# Tuning a nanobody against a Leptospira RHS repeat protein

Target, an RHS repeat protein from Leptospira (possibly a single domain): MIQNIYNEEKKQIASTKFEYDGKGKLLTRTNVQGEQERKNQLNYGSKSQLQSFTFHVKQNNKWELQKTHELIYK

Starting nanobody, numbered sequentially along the chain: QVQLVESGGGLVRPGGSLRLSCAASGSSIAFYDMGWYRQAPGKQRELVARIYVDGFTDYADSVKGRFTISRDNAKNAVYLQMNSLKPEDTAVYYCNAEPMDPRGPDYWGQGTQVTVSS

Structure prediction before any mutation:
């Protein structure tokens, strides 16, 4: 699935691609904005509960992990 | 479900500043893209600023350089710093939470009035 993002002048300024697993859970979101490419990978625990997601930036044609965001459930 | 409550609106003179706050409850905003929208009388609601889960931001051209969106996931809150305010910024401002999965529902606050007038 792809979403395109437009500015006030109706010019496309970004695109987001969504990838799902066979059970319909979101696995990857990739955002392209100009020359910048960013990716989030979603990690699920037992019972399909989101446990964490990553932030990657494409540098020198390679995905470089920048941060992992851990979710804490109370 | 995410519940959003805006605050910080008010009356200010041109050139002034306001800071809007959006308090979230029900779920952590850590996995939501957050945004501020505004609607002036007789106009359609428009995007003002958006901040993604990874911290990247987008701004409407009309507010670039004057407004700054930020998020504090630990406090479950989103902010809009509005500087150099102009009469054309007068509107009701709404906080929005959009899930990373676009097939899920958006959530909206009730809005807070910002009036910029002499």
């Amino acid at each position: 699935m792809i979403q395109n993002i437009y500015n006030e002048e109706k010019k496309q300024i970004a695109s987001t691609k969504f990838e799902y697993d066979g059970k319909g859970k979101l696995l990857t979101r990739t955002n392209v904005q100009g020359e910048q490419e960013r990716k989030n990978q979603l990690n699920y625990g037992s019972k399909s509960q989101l446990q964490s997601f990553t932030f990657h930036v494409k540098q020198n044609n390679k995905w470089e992990l920048q941060k992992t965001h851990e979710l804490i459930y109370k | 479900q995410v519940q959003l409550v805006e605050s910080g609106g008010g009356l200010v003179r041109p050139g002034g500043s306001l800071r809007l706050s959006c308090a979230a409850s029900g779920s952590s905003i850590a996995f939501y893209d957050m945004g501020w929208y505004r609607q002036a009388p007789g106009k359609q609601r428009e995007l003002v600023a958006r901040i993604y889960v990874d911290g990247f931001t987008d701004y409407a051209d009309s507010v670039k350089g004057r407004f700054t969106i930020s998020r504090d996931n630990a406090k479950n809150a989103v902010y809009l710093q509005m500087n150099s305010l102009k009469p054309e910024d007068t509107a009701v401002y709404y906080c929005n939470a959009e899930p990373m999965d676009p097939r899920g529902p958006d959530y909206w606050g009730q809005g807070t009035q910002v009036t910029v007038s002499s």

All structures and outcomes below are predictions from a structural model, and none has been verified by experiment.

## Round 1

The binder received p.Phe31Trp and p.Asp54Tyr. Its Phe31 had rested on target Leu71, while Asp54 had touched target Phe55 and formed a salt bridge with Arg38.

The pair was expected to reduce affinity and was dropped. No reliable complex emerged, so contacts could not explain the loss, although tyrosine cannot supply aspartate's charge.

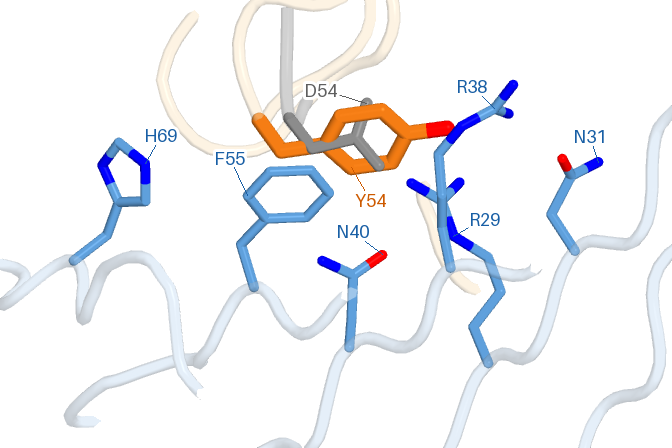
Binder p.Asp54Tyr, with the old side chain gray, the new one orange, and target residues including Arg38 and Phe55 blue. The close-ups each come from a single predicted structure, whose polar contacts are dashed; the text counts only contacts that most of the models share.

## Round 2

Here p.Phe31Trp, at the contact with target Leu71, was paired with p.Asp58Leu. Binder Asp58 had hydrogen-bonded to target Gln33.

Computed binding went up, and this variant became the template for further substitutions. Trp31 reached target Phe53 as well as Leu71, and Leu58 lay against target Ile5, Ile13 and Gln33. Both plausibly buried more nonpolar surface. Tolerance of Trp31 also made Tyr54 the likelier culprit in round 1.

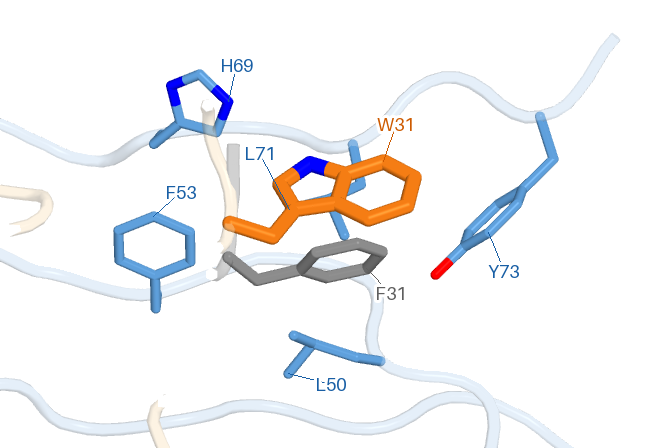
Binder p.Phe31Trp beside target Phe53, Leu71 and Tyr73.

## Round 3

The substitutions were p.Tyr52His and p.Asp54Ser. Binder Tyr52 had only grazed the target, whereas Asp54 had engaged target Arg38 and Phe55.

Predicted affinity hardly changed, and the template stayed. His52 remained peripheral. Ser54 lost the salt bridge but hydrogen-bonded to target Asn40 and His69, which may have compensated.

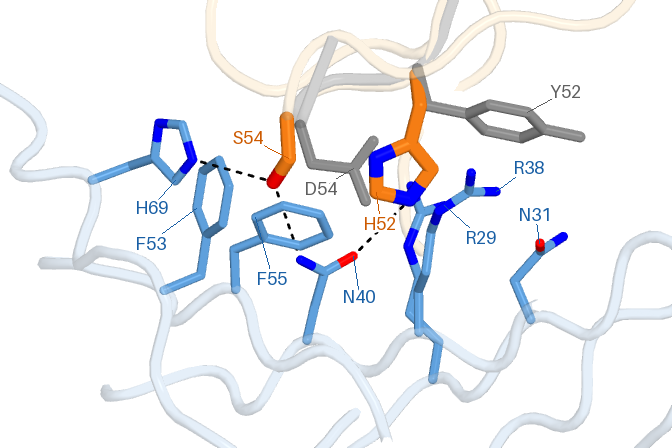
Binder p.Tyr52His and p.Asp54Ser near target Arg38, Asn40 and His69.

## Round 4

This round combined p.Val53Phe, p.Phe56Gln and p.Met100Leu. Binder Val53 had touched the target's own Phe53, Phe56 had met target Gln36 and Arg38, and Met100 had lain against target Arg29, Leu42 and Phe53.

The calculation favored the trio, and all three entered the template. Binder Phe53 spanned target Arg29, Asn40 and Phe53, and Gln56 contacted target Arg38 and Phe55. Leu100 traded methionine's packing for a backbone hydrogen bond to target Arg29. The ring at 53 may have filled space that valine could not, though its effect was not isolated.

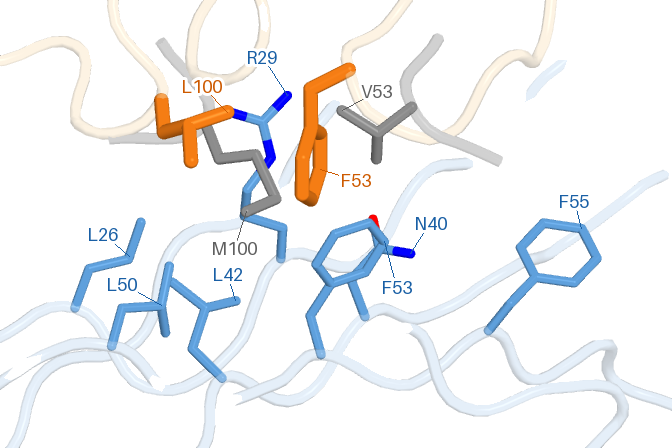
Binder p.Val53Phe and p.Met100Leu among target Arg29, Asn40, Leu42 and Phe53.

## Round 5

Next came p.Leu100Ile and p.Asp101Trp in the binder's CDR3 loop. The Leu100 backbone had bonded to target Arg29, and Asp101 had hydrogen-bonded to target Tyr20.

Computed binding went down sharply, and the template stood. Without a dependable pose the cause was uncertain, but bulky tryptophan may not fit where a small carboxylate could accept a hydrogen bond.

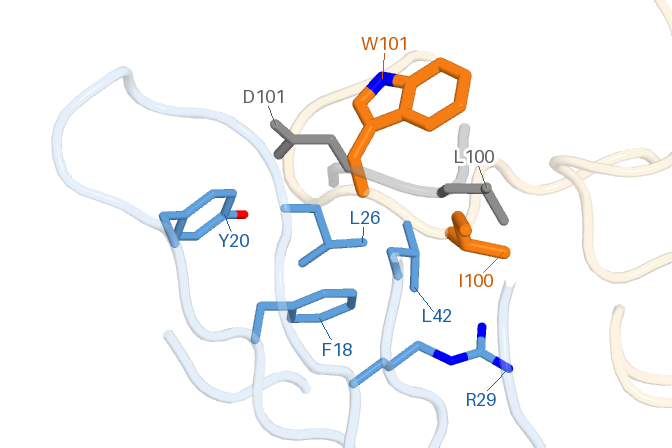
Binder p.Leu100Ile and p.Asp101Trp near target Tyr20, Leu26 and Arg29.

## Round 6

Two aromatic rings arrived with p.Pro102Phe and p.Arg103Phe. Binder Pro102 had nestled against target Met1 and Phe18. Arg103 had touched target Met1 and Tyr20 and hydrogen-bonded to the Gly24 backbone.

The variant was expected to be a much weaker binder and was discarded. It could not be placed reliably. Losing proline's rigidity or arginine's hydrogen-bond donors might have unsettled the loop.

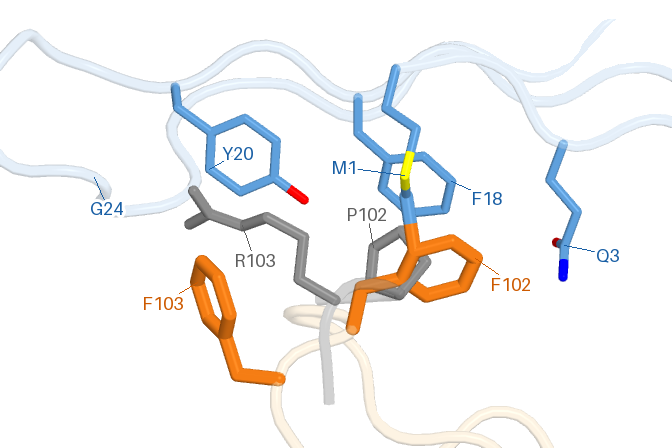
Binder p.Pro102Phe and p.Arg103Phe beside target Met1, Phe18, Tyr20 and Gly24.

## Round 7

This variant carried p.Gln56Tyr and p.Leu100Phe. Binder Gln56 had contacted target Arg38 and Phe55, and Leu100 had held target Arg29 through its backbone.

The calculation showed no clear preference, so the template remained. Tyr56 lay along target Gln33, Gln36 and Arg38. Phe100 kept the backbone bond and reached target Leu42 and Leu50. The added packing brought no predicted gain, which the contacts did not explain.

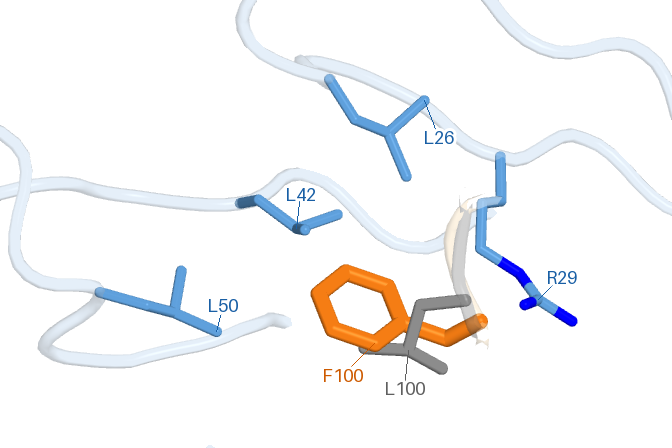
Binder p.Leu100Phe near target Arg29, Leu42 and Leu50.

## Round 8

With p.Leu100His and p.Asp101Gly, the binder changed again at the residues bonded to target Arg29 and Tyr20, respectively.

The pair was strongly disfavored by the calculation and set aside. No trustworthy pose resulted. As in round 5, losing Asp101 was a plausible cause, but position 100 had changed both times too.

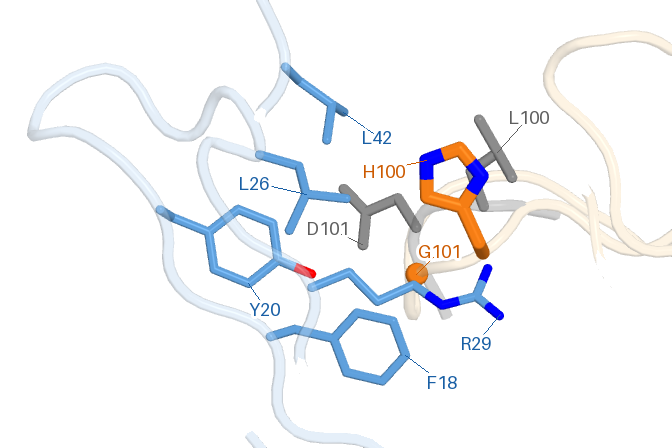
Binder p.Leu100His and p.Asp101Gly near target Tyr20 and Arg29.

## Round 9

The substitutions were p.Asp54Glu, p.Glu98Gln and p.Leu100Phe. Binder Asp54 had paired with target Arg38, hydrogen-bonded to Asn40, and touched the target's Phe53 and Phe55. Glu98 had bonded to target Gln3, and the Leu100 backbone to target Arg29.

Together they were expected to reduce affinity greatly, and none was kept. Glu54 paired with target Arg29 instead of Arg38 and lost Asn40. Because Gln98 retained its bond and Phe100 had been tolerated in round 7, the longer acid at 54 was the main suspect.

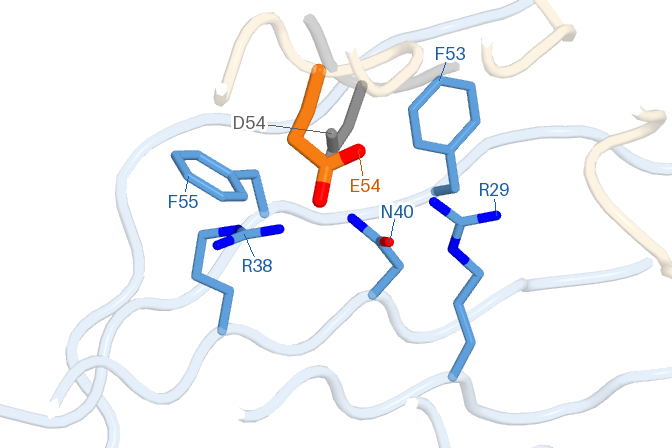
Binder p.Asp54Glu among target Arg29, Arg38 and Asn40.

## Round 10

Here p.Asp33Glu accompanied p.Leu58Thr. Binder Asp33 had formed a salt bridge with target Arg29, and Leu58 had covered target Ile5, Ile13, Ala14 and Gln33.

Computed binding fell steeply, leaving the template unchanged. Glu33 preserved the bridge. Thr58 gained a hydrogen bond to target Gln33 but lost Ile5 and Ala14. This suggested, in line with round 2, that nonpolar coverage mattered more here than that bond.

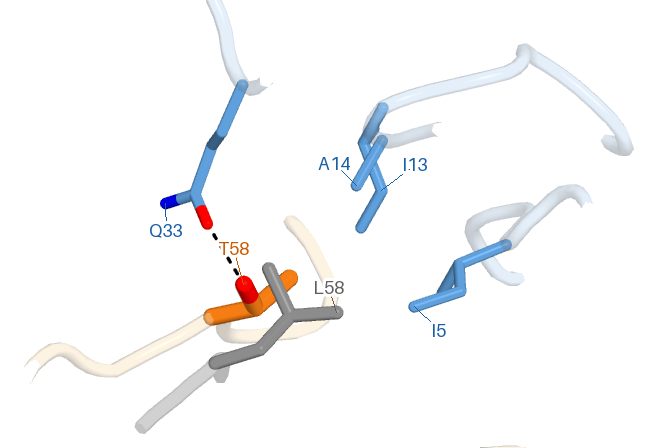
Binder p.Leu58Thr beside target Ile5, Ile13, Ala14 and Gln33.

## Round 11

This round joined p.Tyr52Met, p.Leu58Phe and p.Asp101Asn. Binder Tyr52 had leaned on target Arg38, Leu58 had covered the patch around target Ile13, and Asp101 had bonded to target Tyr20.

A far weaker binder was expected, and the template was retained. With no reliable structure, the lost ring at 52, added bulk at 58 and lost charge at 101 all remained possible causes.

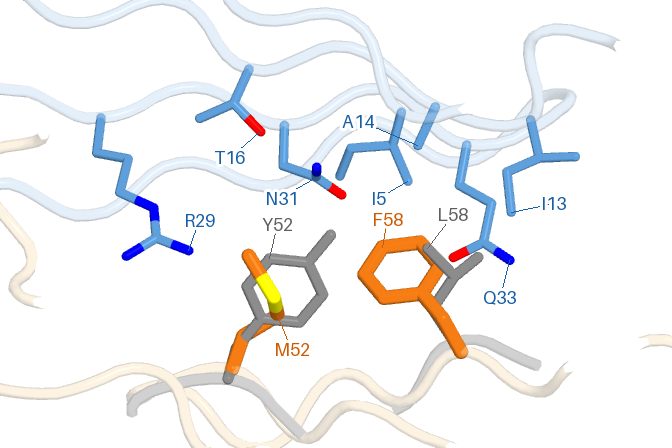
Binder p.Tyr52Met and p.Leu58Phe near target Ile5, Ile13 and Gln33.

## Round 12

The binder's CDR2 loop received p.Phe53Ile and p.Leu58His. Its Phe53 had spanned target Arg29, Asn40 and Phe53, and Leu58 had sat on target Ile5, Ile13, Ala14 and Gln33.

The calculation strongly disfavored this pair, which was dropped. No pose was dependable, but a smaller side chain at 53 and a more polar one at 58 could both have weakened hydrophobic packing.

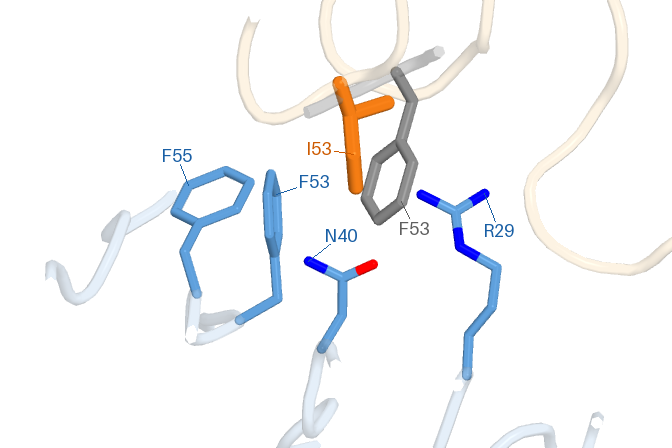
Binder p.Phe53Ile beside target Arg29, Asn40 and Phe53.

## Round 13

The next variant bore p.Asp33Gly, p.Tyr59Phe and p.Leu100Arg. Binder Asp33 and the Leu100 backbone had both held target Arg29, while Tyr59 had merely brushed target Ile13.

Computed binding went far down, and nothing was carried forward. The complex was too uncertain to read, though removing an acid and adding a positive charge near target Arg29 could have turned attraction into repulsion.

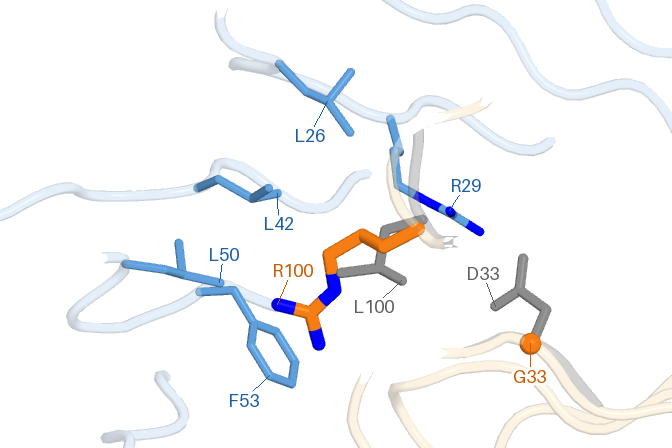
Binder p.Asp33Gly and p.Leu100Arg, overlaid on the earlier design's pose, near target Arg29 and Leu42.

## Round 14

The substitutions were p.Tyr52Phe and p.Asp54Thr. Binder Tyr52 had rested against target Arg38, and Asp54 had bonded to target Arg38 and Asn40.

They were expected to reduce affinity severely and were not kept. No reliable pose was available. The lost charge was not necessarily the whole cause, since Ser54 had been tolerated on an earlier template. Threonine's branching or the missing tyrosine hydroxyl might have mattered.

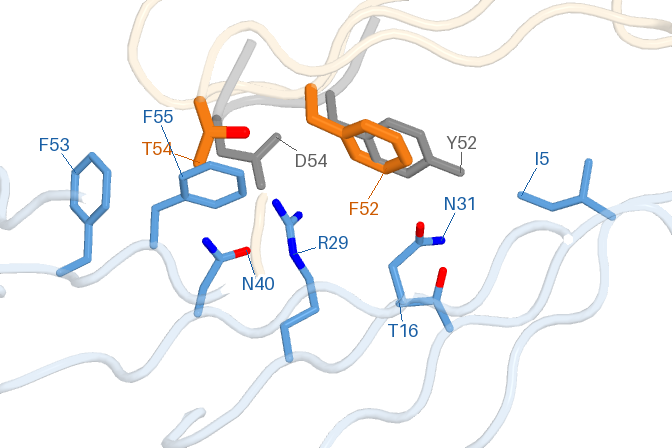
Binder p.Tyr52Phe and p.Asp54Thr near target Arg29, Asn31, Asn40 and Phe55.

## Round 15

This round paired p.Gly55Trp with p.Asp106Ser. Neither original binder residue had made steady contact with the target.

The pair was expected to enhance affinity, and both joined the template. Trp55 settled against target His69, binder Asp101 gained contact with target Leu26, and Ser106 stayed off the interface. The new ring contact was the likelier contributor, although an indirect effect of Ser106 could not be excluded.

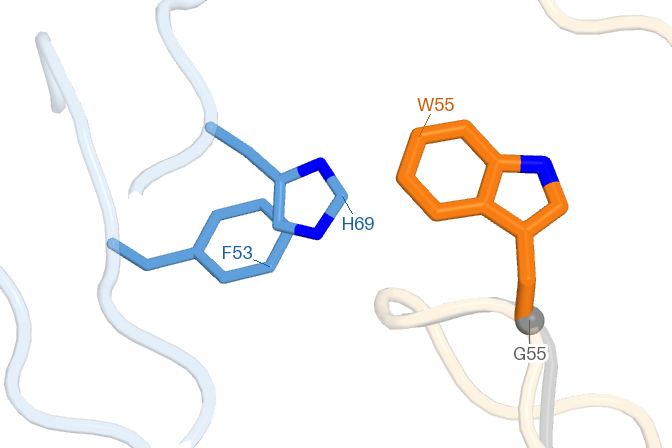
Binder p.Gly55Trp beside target Phe53 and His69.

## Round 16

Here p.Arg50Gln came with p.Asp54Glu. Binder Arg50 had touched target Ile5, and Asp54 had bonded to target Arg38 and Asn40.

The variant was heavily disfavored by the calculation, so the template held. Gln50 scarcely reached Ile5, and Glu54 turned to target Lys67 and His69. As in round 9, glutamate's extra methylene appeared to carry the charge away from Arg38.

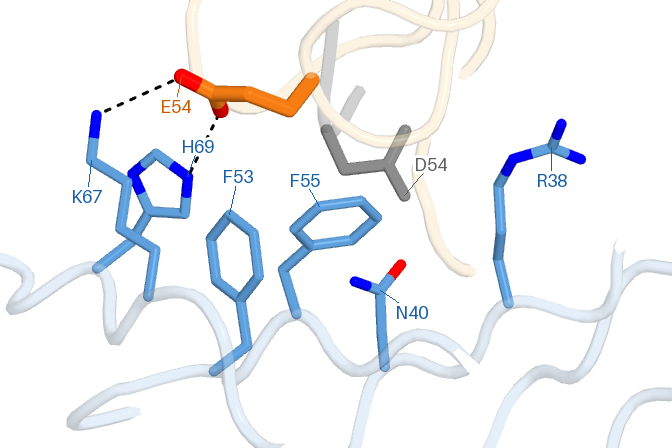
Binder p.Asp54Glu among target Arg38, Asn40, Lys67 and His69.

## Round 17

In the binder's CDR1 loop, p.Ser28Thr and p.Ala30Gly replaced residues with no lasting target contact.

Computed binding stayed about level, and neither was adopted. The new residues also remained clear of the target, which probably explained the indifference.

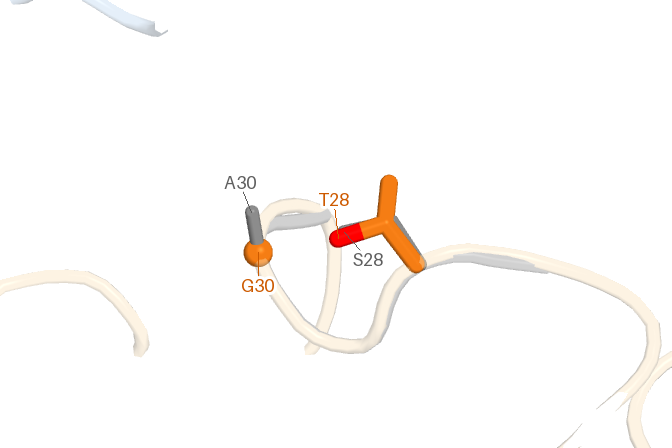
Binder p.Ser28Thr and p.Ala30Gly, with no target residue near enough to draw.

## Round 18

This variant combined p.Phe53Ile and p.Leu100Val. Binder Phe53 had contacted target Arg29, Asn40, Leu42 and Phe53, and the Leu100 backbone had bonded to Arg29.

It was expected to be a weaker binder and was dropped. Ile53 lost target Asn40 and Leu42, while Val100 touched Arg29 without the hydrogen bond. Neighboring binder Asp54 also lost packing, suggesting that the smaller side chains loosened this region.

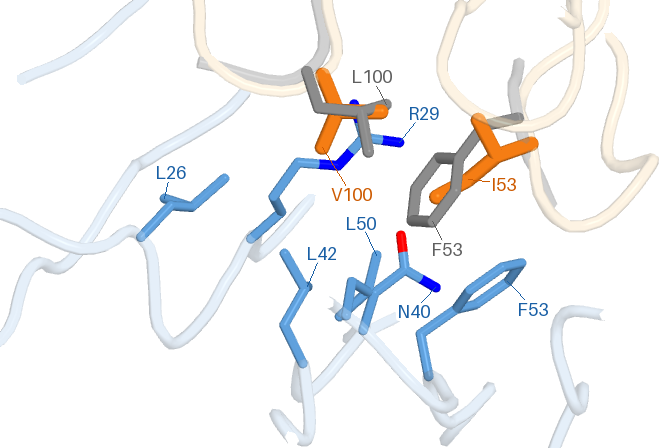
Binder p.Phe53Ile and p.Leu100Val near target Arg29, Asn40 and Leu42.

## Round 19

The substitutions were p.Tyr52Leu and p.Thr57Ile. Binder Tyr52 had leaned on target Arg38, and the Thr57 backbone had hydrogen-bonded to target Gln33.

Computed binding dropped sharply, and the template stayed. Both new residues only skimmed the target, and binder Asp54 lost its salt bridge. Tyr52 may have helped position Arg38 in this template, though the lost bond at 57 could also have contributed.

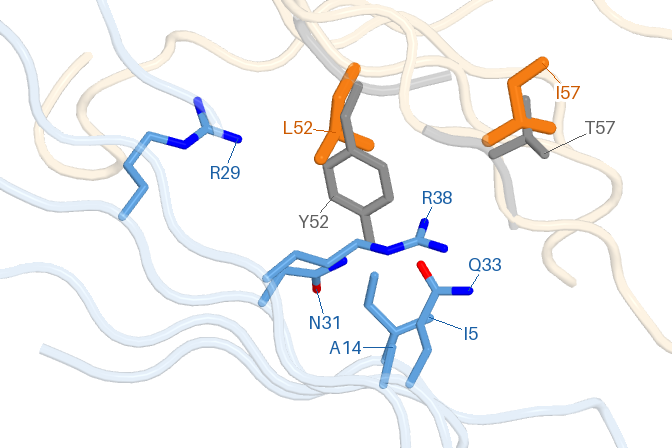
Binder p.Tyr52Leu and p.Thr57Ile near target Asn31, Gln33 and Arg38.

## The resulting design and what the target favored

The best design was the template from round 15: QVQLVESGGGLVRPGGSLRLSCAASGSSIAWYDMGWYRQAPGKQRELVARIYFDWQTLYADSVKGRFTISRDNAKNAVYLQMNSLKPEDTAVYYCNAEPLDPRGPSYWGQGTQVTVSS

It carried p.Phe31Trp, p.Val53Phe, p.Gly55Trp, p.Phe56Gln, p.Asp58Leu, p.Met100Leu and p.Asp106Ser, and was expected to be a far stronger binder than the starting nanobody.

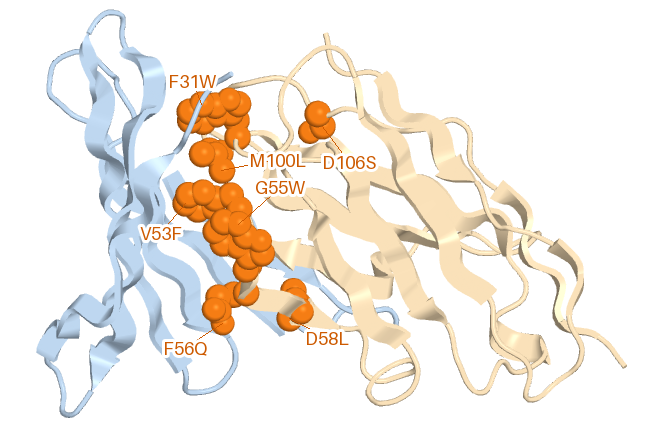
The final complex, with the target pale blue, the binder pale orange and the substituted side chains as orange spheres.

The predictions favored broad nonpolar coverage of the target's strands. Aromatic binder residues suited position 31 over target Leu50, Leu71 and Tyr73, position 53 against target Leu42 and Phe53, and position 55 on target His69. Leucine suited position 58 over target Ile5, Ile13 and Ala14. Since substitutions always came in groups, these individual preferences were inferences.

The favored designs also kept short acids at the polar sites: binder Asp33 for target Arg29, Asp54 for target Arg38 and Asn40, and Asp101 for target Tyr20. Binder Tyr52, Pro102 and Arg103 packed alongside them, while positions 56 and 100 allowed some variation.

The calculation disfavored variants that lengthened the acid at binder position 54, shrank the ring at 53, made 58 polar, replaced residues 101 to 103, or exchanged negative for positive charge near target Arg29.